# Fitting a nanobody to a bacterial transcriptional regulator

An arginine projects from a short loop of this bacterial transcriptional regulator, just after a glycine and an alanine. The loop, with neighbouring helix and strand surfaces, forms the site for the nanobody (VHH) examined here. All structures and outcomes come from computer predictions, not laboratory measurements.

Target sequence: MQLLDQNAVATFLTAIGDPIRLQILFVLRGARLNVGEVAAQFKLSRPAISHHLKVLKDAGIVKSEKVGQEVFYWVDKPYIVGELRTLADIPESYIKSDDR

Starting nanobody: QVQLVESGGGLVQAGGSLRLSCAASGLTVSDNAMGWFRQAPGKEREFVAAISWDGLELYADSVKGRFTISRDNSKNTQYLQMNSLKPEDTAVYYCAANRGFITSRASEYDYWGQGTQVTVSS

Backbone model:
Amino acid sequence: MQLLDQNAVATFLTAIGDPIRLQILFVLRGARLNVGEVAAQFKLSRPAISHHLKVLKDAGIVKSEKVGQEVFYWVDKPYIVGELRTLADIPESYIKSDDR
Amino acid sequence: QVQLVESGGGLVQAGGSLRLSCAASGLTVSDNAMGWFRQAPGKEREFVAAISWDGLELYADSVKGRFTISRDNSKNTQYLQMNSLKPEDTAVYYCAANRGFITSRASEYDYWGQGTQVTVSS
């Protein structure tokens, strides 16, 4: 039985467990935006938005690319779906192992 | 076949207003990301504004508060209302469309109009 990577799971859950970061993901669902463009969608400063984007990026939830002097962000949808499916499978596996 | 046709350009005094139109055929403006870019002589093409299929609006900092992007789905047309025009707004304005995501990156747009000249005199 492979052990769950607790650090990766905790990082992922911490990153999505914030209402502002969930709203940022909603804004980015069909967009590739720089920090200023994301910030324009919220009543938050550019440094605050940049911090949220860094948390999401460090968790693997968003990707970024530097184009000239700007950094553009977008959602890694396959990664998010994969992590959520992995988390859902833990309860099912536990139930099966308890069911003699 | 996709076509984007800009209109509404011209000569205007500083402080004046213009409304640009982009009539689309071969794609539906409400299903796509629609944008405006501009290019002044000797400069790189720059982002002006964009609107997504679900109504998210993006603006370049240089036009924010002065320009408004919109669309009329019944006419399959997008618009750029340009108020408080400055000589620095002088450029050829291009309508663009992207079947994917909304962005300020010109290289991501699949379809382009031929452009309309806007000239702002002092």

Residues are numbered sequentially along each chain, not by an antibody scheme. In the starting model, the binder's CDR3 runs alongside target Gly30, Ala31 and Arg32, while its CDR2 meets target Arg29, Leu33, Glu37 and Gln41. Each variant is built on the best design so far and compared with it. All mutations are in the binder.

## 1. Leu56→Pro

Leu56→Pro is predicted to weaken binding. Leu56, in CDR2, rests against target Gln41, but the proline variant cannot be placed reliably. Proline shortens the side chain's reach and restricts the backbone, which may disturb the hydrogen bond from neighbouring Glu57 to the backbone of Gln41. Leucine stays.

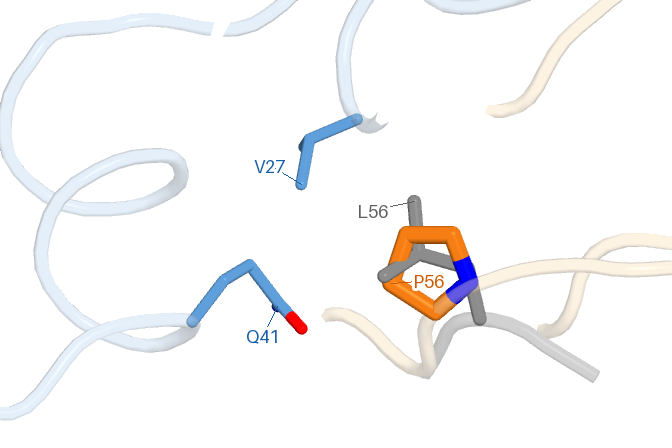
Leu56→Pro is overlaid on the earlier pose near target Val27 and Gln41, with the old side chain gray, the new one orange and target residues blue. In every panel, a dashed line is a polar contact in that particular model; the discussion ignores those that don't recur across predictions.

## 2. Asn98→Glu + Phe101→Gly

Asn98→Glu + Phe101→Gly weakens predicted binding sharply. In CDR3, Asn98 has no consistent contact with the target, whereas Phe101 covers target Gly30, Ala31 and Arg32. The variant yields no dependable pose. Removing the ring is a plausible cause, but the new charge could also contribute. Both mutations are dropped.

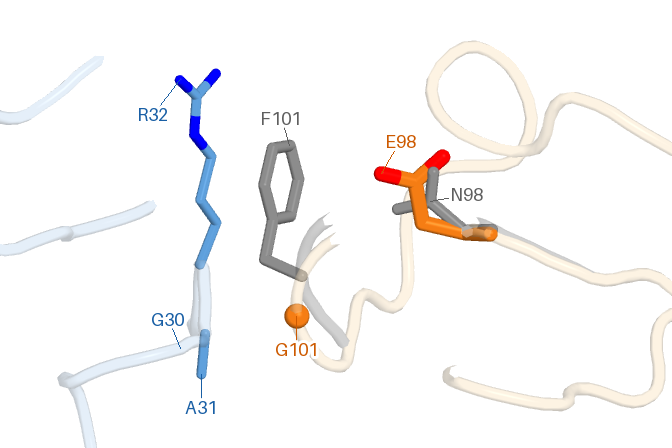
Asn98→Glu + Phe101→Gly is overlaid on the earlier pose beside target Gly30, Ala31 and Arg32.

## 3. Leu58→Tyr

With Leu58→Tyr, binding is predicted to be much weaker. Leu58, in CDR2, lies against target Leu33 and Glu37, and with tyrosine the docking becomes uncertain. A long, rigid ring may not fit where a compact aliphatic side chain meets another leucine. Leu58 is retained.

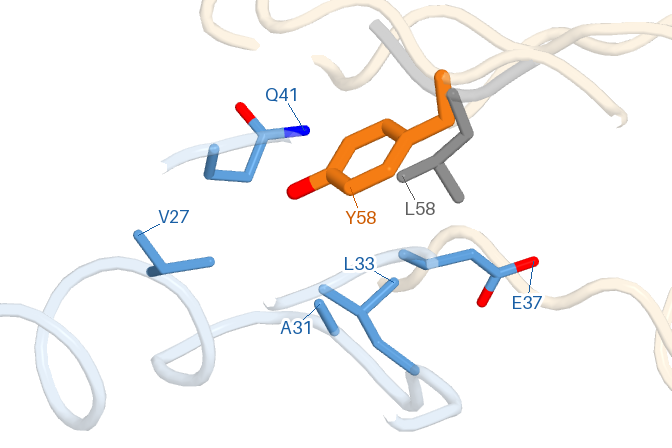
Leu58→Tyr is overlaid on the earlier pose among target Val27, Ala31, Leu33, Glu37 and Gln41.

## 4. Phe101→Asn + Glu108→Asn

Phe101→Asn + Glu108→Asn is predicted to weaken binding greatly. Both CDR3 residues meet target Arg32, Phe101 through its ring and Glu108 through a salt bridge. Two small, neutral amides offer neither the broad surface nor the charge, and no reliable pose emerges. This variant cannot separate the two losses, and neither mutation is kept.

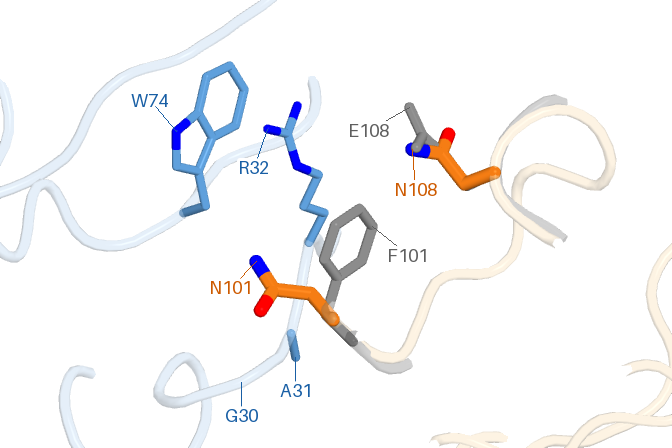
Phe101→Asn + Glu108→Asn is shown with target Gly30, Ala31, Arg32 and Trp74.

## 5. Ser104→Leu

Ser104→Leu leaves predicted binding about the same. In CDR3, the serine's hydrogen bond to target Glu37 gives way to simple side-chain contact, and the pose shifts. Binder Asp54 settles against target Arg29, and Leu56 reaches target Val27 and Gly30. Meanwhile, Leu58 leaves Glu37, and Glu57 and Thr103 lose their hydrogen bonds to the target backbone. Gains and losses appear to cancel, so serine stays.

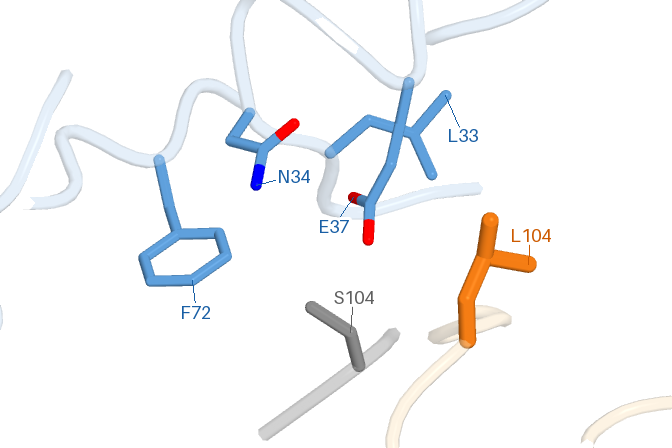
Ser104→Leu is shown with target Leu33, Asn34, Glu37 and Phe72.

## 6. Glu108→Gln

Glu108→Gln makes little difference to predicted binding. The salt bridge to target Arg32 dwindles to a glancing contact, while binder Leu56 picks up target Val27. The charge pair seems dispensable, perhaps because water competes for both partners. This points toward position 101 as the larger problem in variant 4, although asparagine at 108 is not tested alone. Glu108 remains.

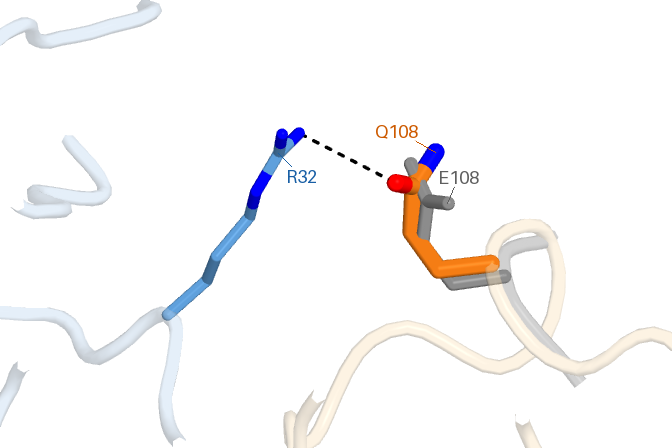
Glu108→Gln is shown beside target Arg32.

## 7. Leu58→Pro + Phe101→Ile

A large loss of binding is predicted for Leu58→Pro + Phe101→Ile. The pair alters both the CDR2 contact with target Leu33 and Glu37 and the CDR3 cover over target Gly30 to Arg32, leaving the pose unresolved. Proline constrains the backbone, and isoleucine lacks a flat aromatic face. Either could be responsible, and both are discarded.

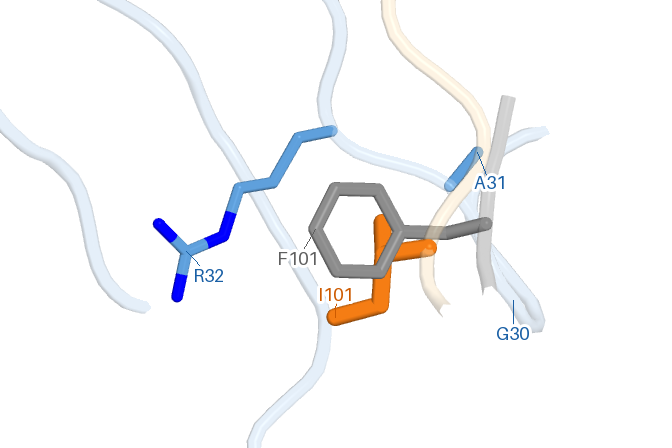
Phe101→Ile, one of the two mutations, is shown with target Gly30, Ala31 and Arg32.

## 8. Phe101→Tyr

Phe101→Tyr is predicted to strengthen binding. Tyrosine covers the same target residues as phenylalanine: Gly30, Ala31 and Arg32. Elsewhere, binder Leu56 gains target Val27 and Glu108 loses its salt bridge to Arg32. The hydroxyl may suit these polar surroundings while the ring preserves the fit, but no new hydrogen bond appears to explain the gain. Tyr101 is carried forward into the best design so far.

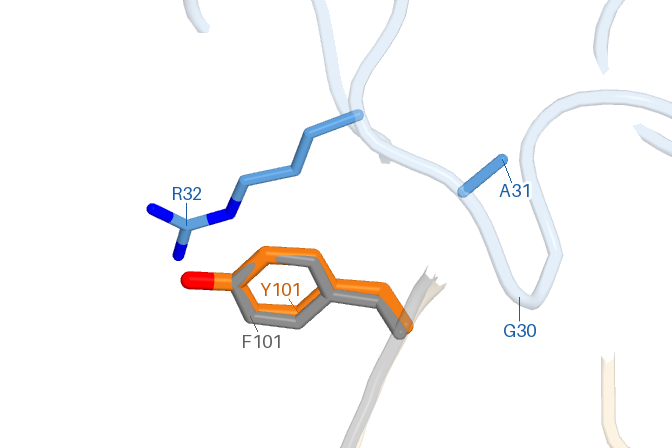
Phe101→Tyr is shown with target Gly30, Ala31 and Arg32.

## 9. Arg105→Tyr

Arg105→Tyr is predicted to leave binding far weaker. Arg105, in CDR3, stretches across target Val67 and Phe72 on the strands, and the tyrosine variant has no trustworthy pose. Arginine's flexible chain can follow this hydrophobic surface while carrying a positive charge toward target Glu65, its salt-bridge partner in the starting model. A stiff, neutral ring probably cannot serve both roles. Arg105 is kept.

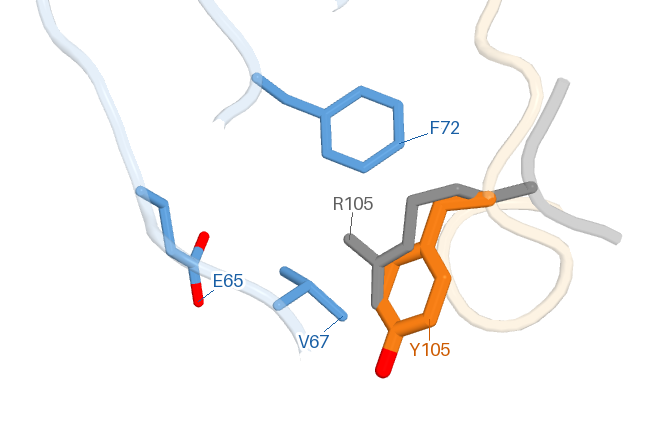
Arg105→Tyr is shown with target Glu65, Val67 and Phe72.

## 10. Gly100→Glu

Predicted binding is essentially unchanged by Gly100→Glu. The CDR3 glycine makes no lasting contact with the target, and glutamate only grazes target Gly30. The position apparently has room for a charged side chain but offers it no partner. The mutation is not adopted here.

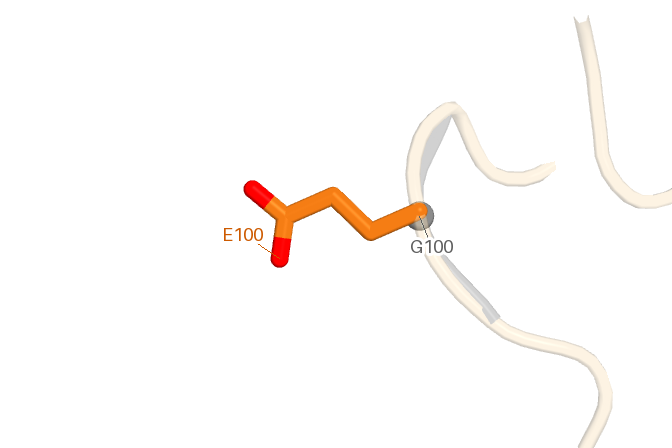
Gly100→Glu is shown with no target residue near enough to be drawn.

## 11. Gly100→Glu + Ile102→Leu

Together, Gly100→Glu + Ile102→Leu strengthens predicted binding. Glu100 makes no persistent target contact. Leu102, in CDR3, keeps isoleucine's backbone-to-backbone hydrogen bonds with target Gly30 and Arg32 and its contact with Ala31. Binder Leu56 loses target Val27, Tyr101 loses Gly30, and Thr103 loses its hydrogen bond to the Arg32 backbone, so the contacts do not account for the improvement.

Since Glu100 alone has little effect, leucine is the likelier contributor, though the two may cooperate. Moving the side-chain branch away from the backbone could ease the loop's fit. Both mutations join the best design so far.

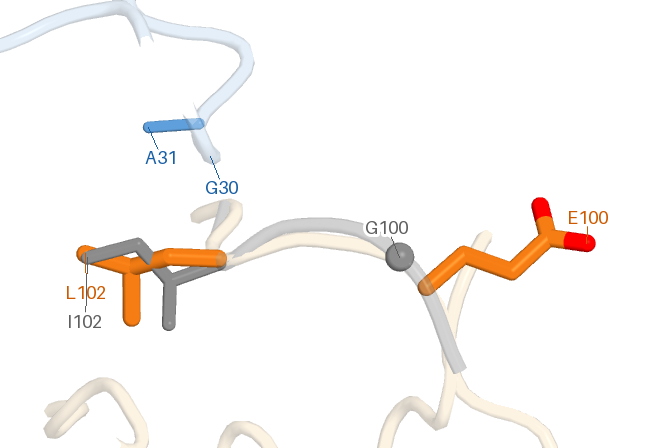
Gly100→Glu + Ile102→Leu is shown with target Gly30 and Ala31.

## 12. Leu102→Arg

Leu102→Arg is predicted to weaken binding severely. Arginine preserves leucine's contacts and adds a hydrogen bond to the backbone of target Val27, while binder Tyr101 and Thr103 regain contacts with the target loop. CDR2, however, loses ground: Trp53 leaves target Gly30, and Leu56 and Glu57 both release Gln41. The long, charged side chain may crowd CDR2 away, at a cost its extra hydrogen bond cannot repay. Leucine remains.

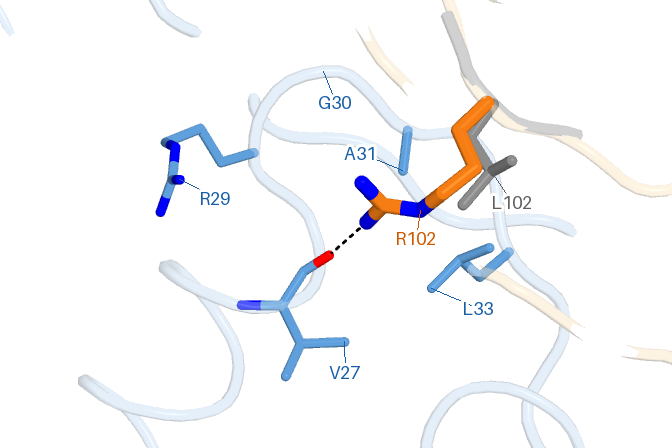
Leu102→Arg is shown among target Val27, Arg29, Gly30, Ala31 and Leu33.

## 13. Leu58→Gln

Predicted binding weakens steeply with Leu58→Gln. Leucine lies against target Leu33 and Glu37, whereas the glutamine variant finds no convincing placement. Glutamine is close to leucine in size, but its polar amide is a poor partner for Leu33. Taken with the tyrosine result, this suggests a need for both compact shape and nonpolar character. Leu58 stays.

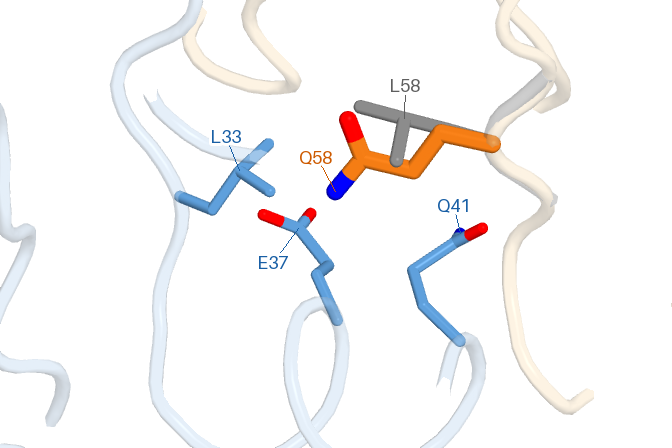
Leu58→Gln is overlaid on the earlier pose beside target Leu33, Glu37 and Gln41.

## 14. Leu102→Phe

The prediction for Leu102→Phe is weaker binding. The backbone hydrogen bonds and the contact with target Ala31 survive, and binder Thr103 regains target Arg32. However, Leu56 loses target Gln41, while Arg105 loses Val67 and approaches the like-charged Arg32. As with arginine, extra bulk at 102 seems to unsettle other parts of the interface. The mutation is set aside.

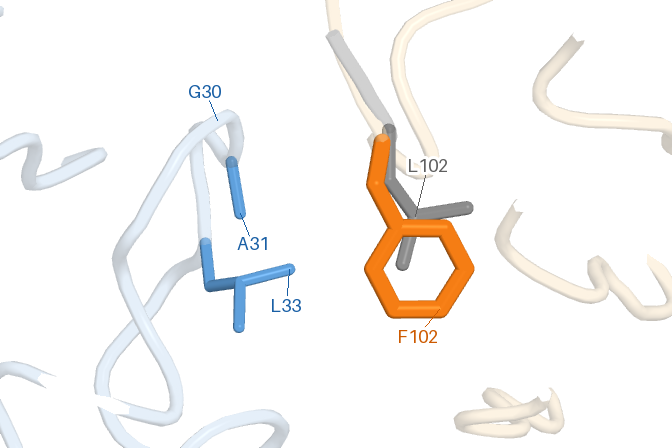
Leu102→Phe is shown with target Gly30, Ala31 and Leu33.

## 15. Leu102→Ala

Leu102→Ala is predicted to strengthen binding. Alanine gives up the side-chain contact with target Ala31 but retains the backbone hydrogen bonds to Gly30 and Arg32. In CDR2, Trp53 and Asp54 now lie against target Arg29, and Leu56 recovers Val27. Position 102 thus appears to work mainly through its backbone, with a small side chain letting CDR2 settle closer. Ala102 becomes part of the best design so far.

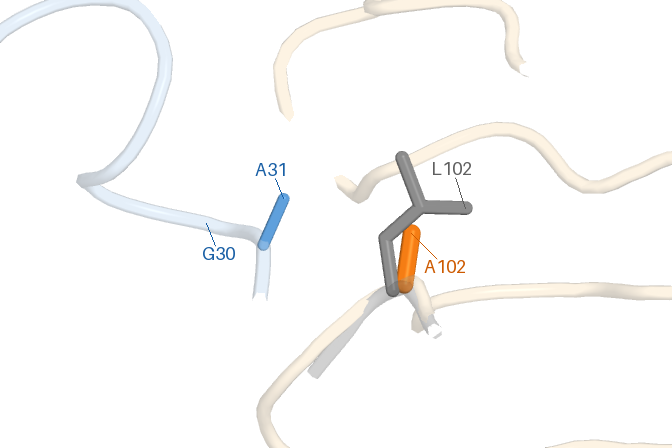
Leu102→Ala is shown with target Gly30 and Ala31.

## 16. Glu108→Trp

Glu108→Trp neither strengthens nor weakens predicted binding appreciably. Glutamate by now only brushes target Arg32, while tryptophan spreads over Arg32, Val67 and Phe72. The added contact brings no evident benefit, and the model does not show why. Like glutamine, tryptophan is tolerated but not adopted.

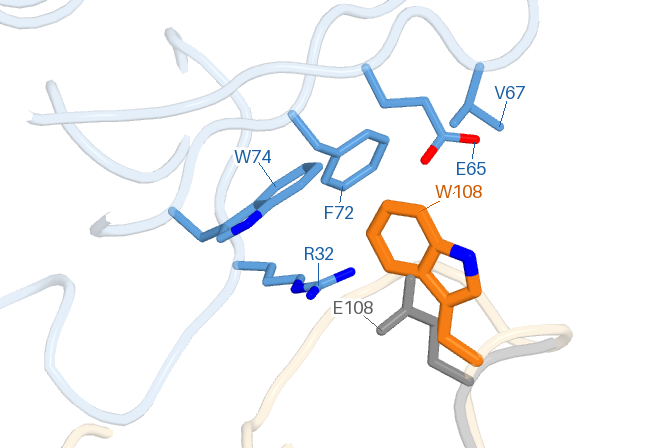
Glu108→Trp is shown with target Arg32, Glu65, Val67, Phe72 and Trp74.

## 17. Tyr101→Thr

For Tyr101→Thr, the predicted result is much weaker binding. Tyrosine lies against target Ala31 and Arg32, whereas threonine touches Gly30 and Ala31 and no longer reaches the arginine. A hydroxyl without the ring seems insufficient, and this single mutation supports the idea that Arg32 needs a broad aromatic partner here. Tyr101 is retained.

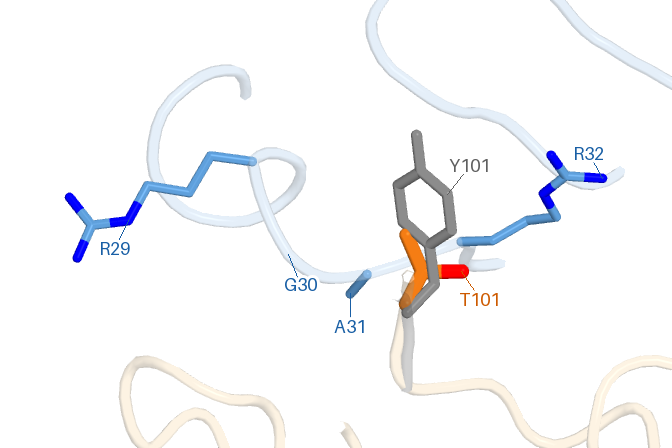
Tyr101→Thr is shown with target Arg29, Gly30, Ala31 and Arg32.

## What this target wants from a binder

The best design overall is variant 15, which differs from the start by Gly100→Glu + Phe101→Tyr + Ile102→Ala. It is predicted to bind much more strongly than the starting nanobody, although its modelled interface carries only moderate confidence.

Final nanobody: QVQLVESGGGLVQAGGSLRLSCAASGLTVSDNAMGWFRQAPGKEREFVAAISWDGLELYADSVKGRFTISRDNSKNTQYLQMNSLKPEDTAVYYCAANREYATSRASEYDYWGQGTQVTVSS

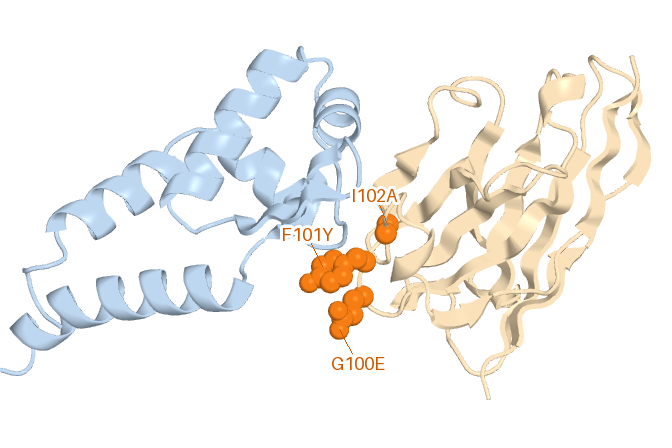
The final complex is shown with the target pale blue, the binder pale orange and the side chains that differ from the start as orange spheres.

The predictions favor a CDR3 that pairs backbone to backbone with target Gly30 and Arg32. Binder position 101 does best with an aromatic ring against Ala31 and Arg32, preferably tyrosine, and position 102 with a small side chain, alanine being the best tried. Thr103 adds a hydrogen bond to the Arg32 backbone. Arg105 supplies a long, positive side chain that crosses target Val67 and Phe72 and pairs with Glu65.

In CDR2, the predictions favor leucine at 58 against target Leu33 and at 56 between Val27 and Gln41. Trp53 and Asp54 engage target Arg29, and Glu57 bonds to the Gln41 backbone, though none of these three is varied. Binder positions 100, 104 and 108 tolerate the single mutations tried, with no predicted gain.

The changes to avoid, by these predictions, are proline at 56, polar or bulky replacements at 58, removal of the ring at 101, arginine or phenylalanine at 102, and tyrosine at 105.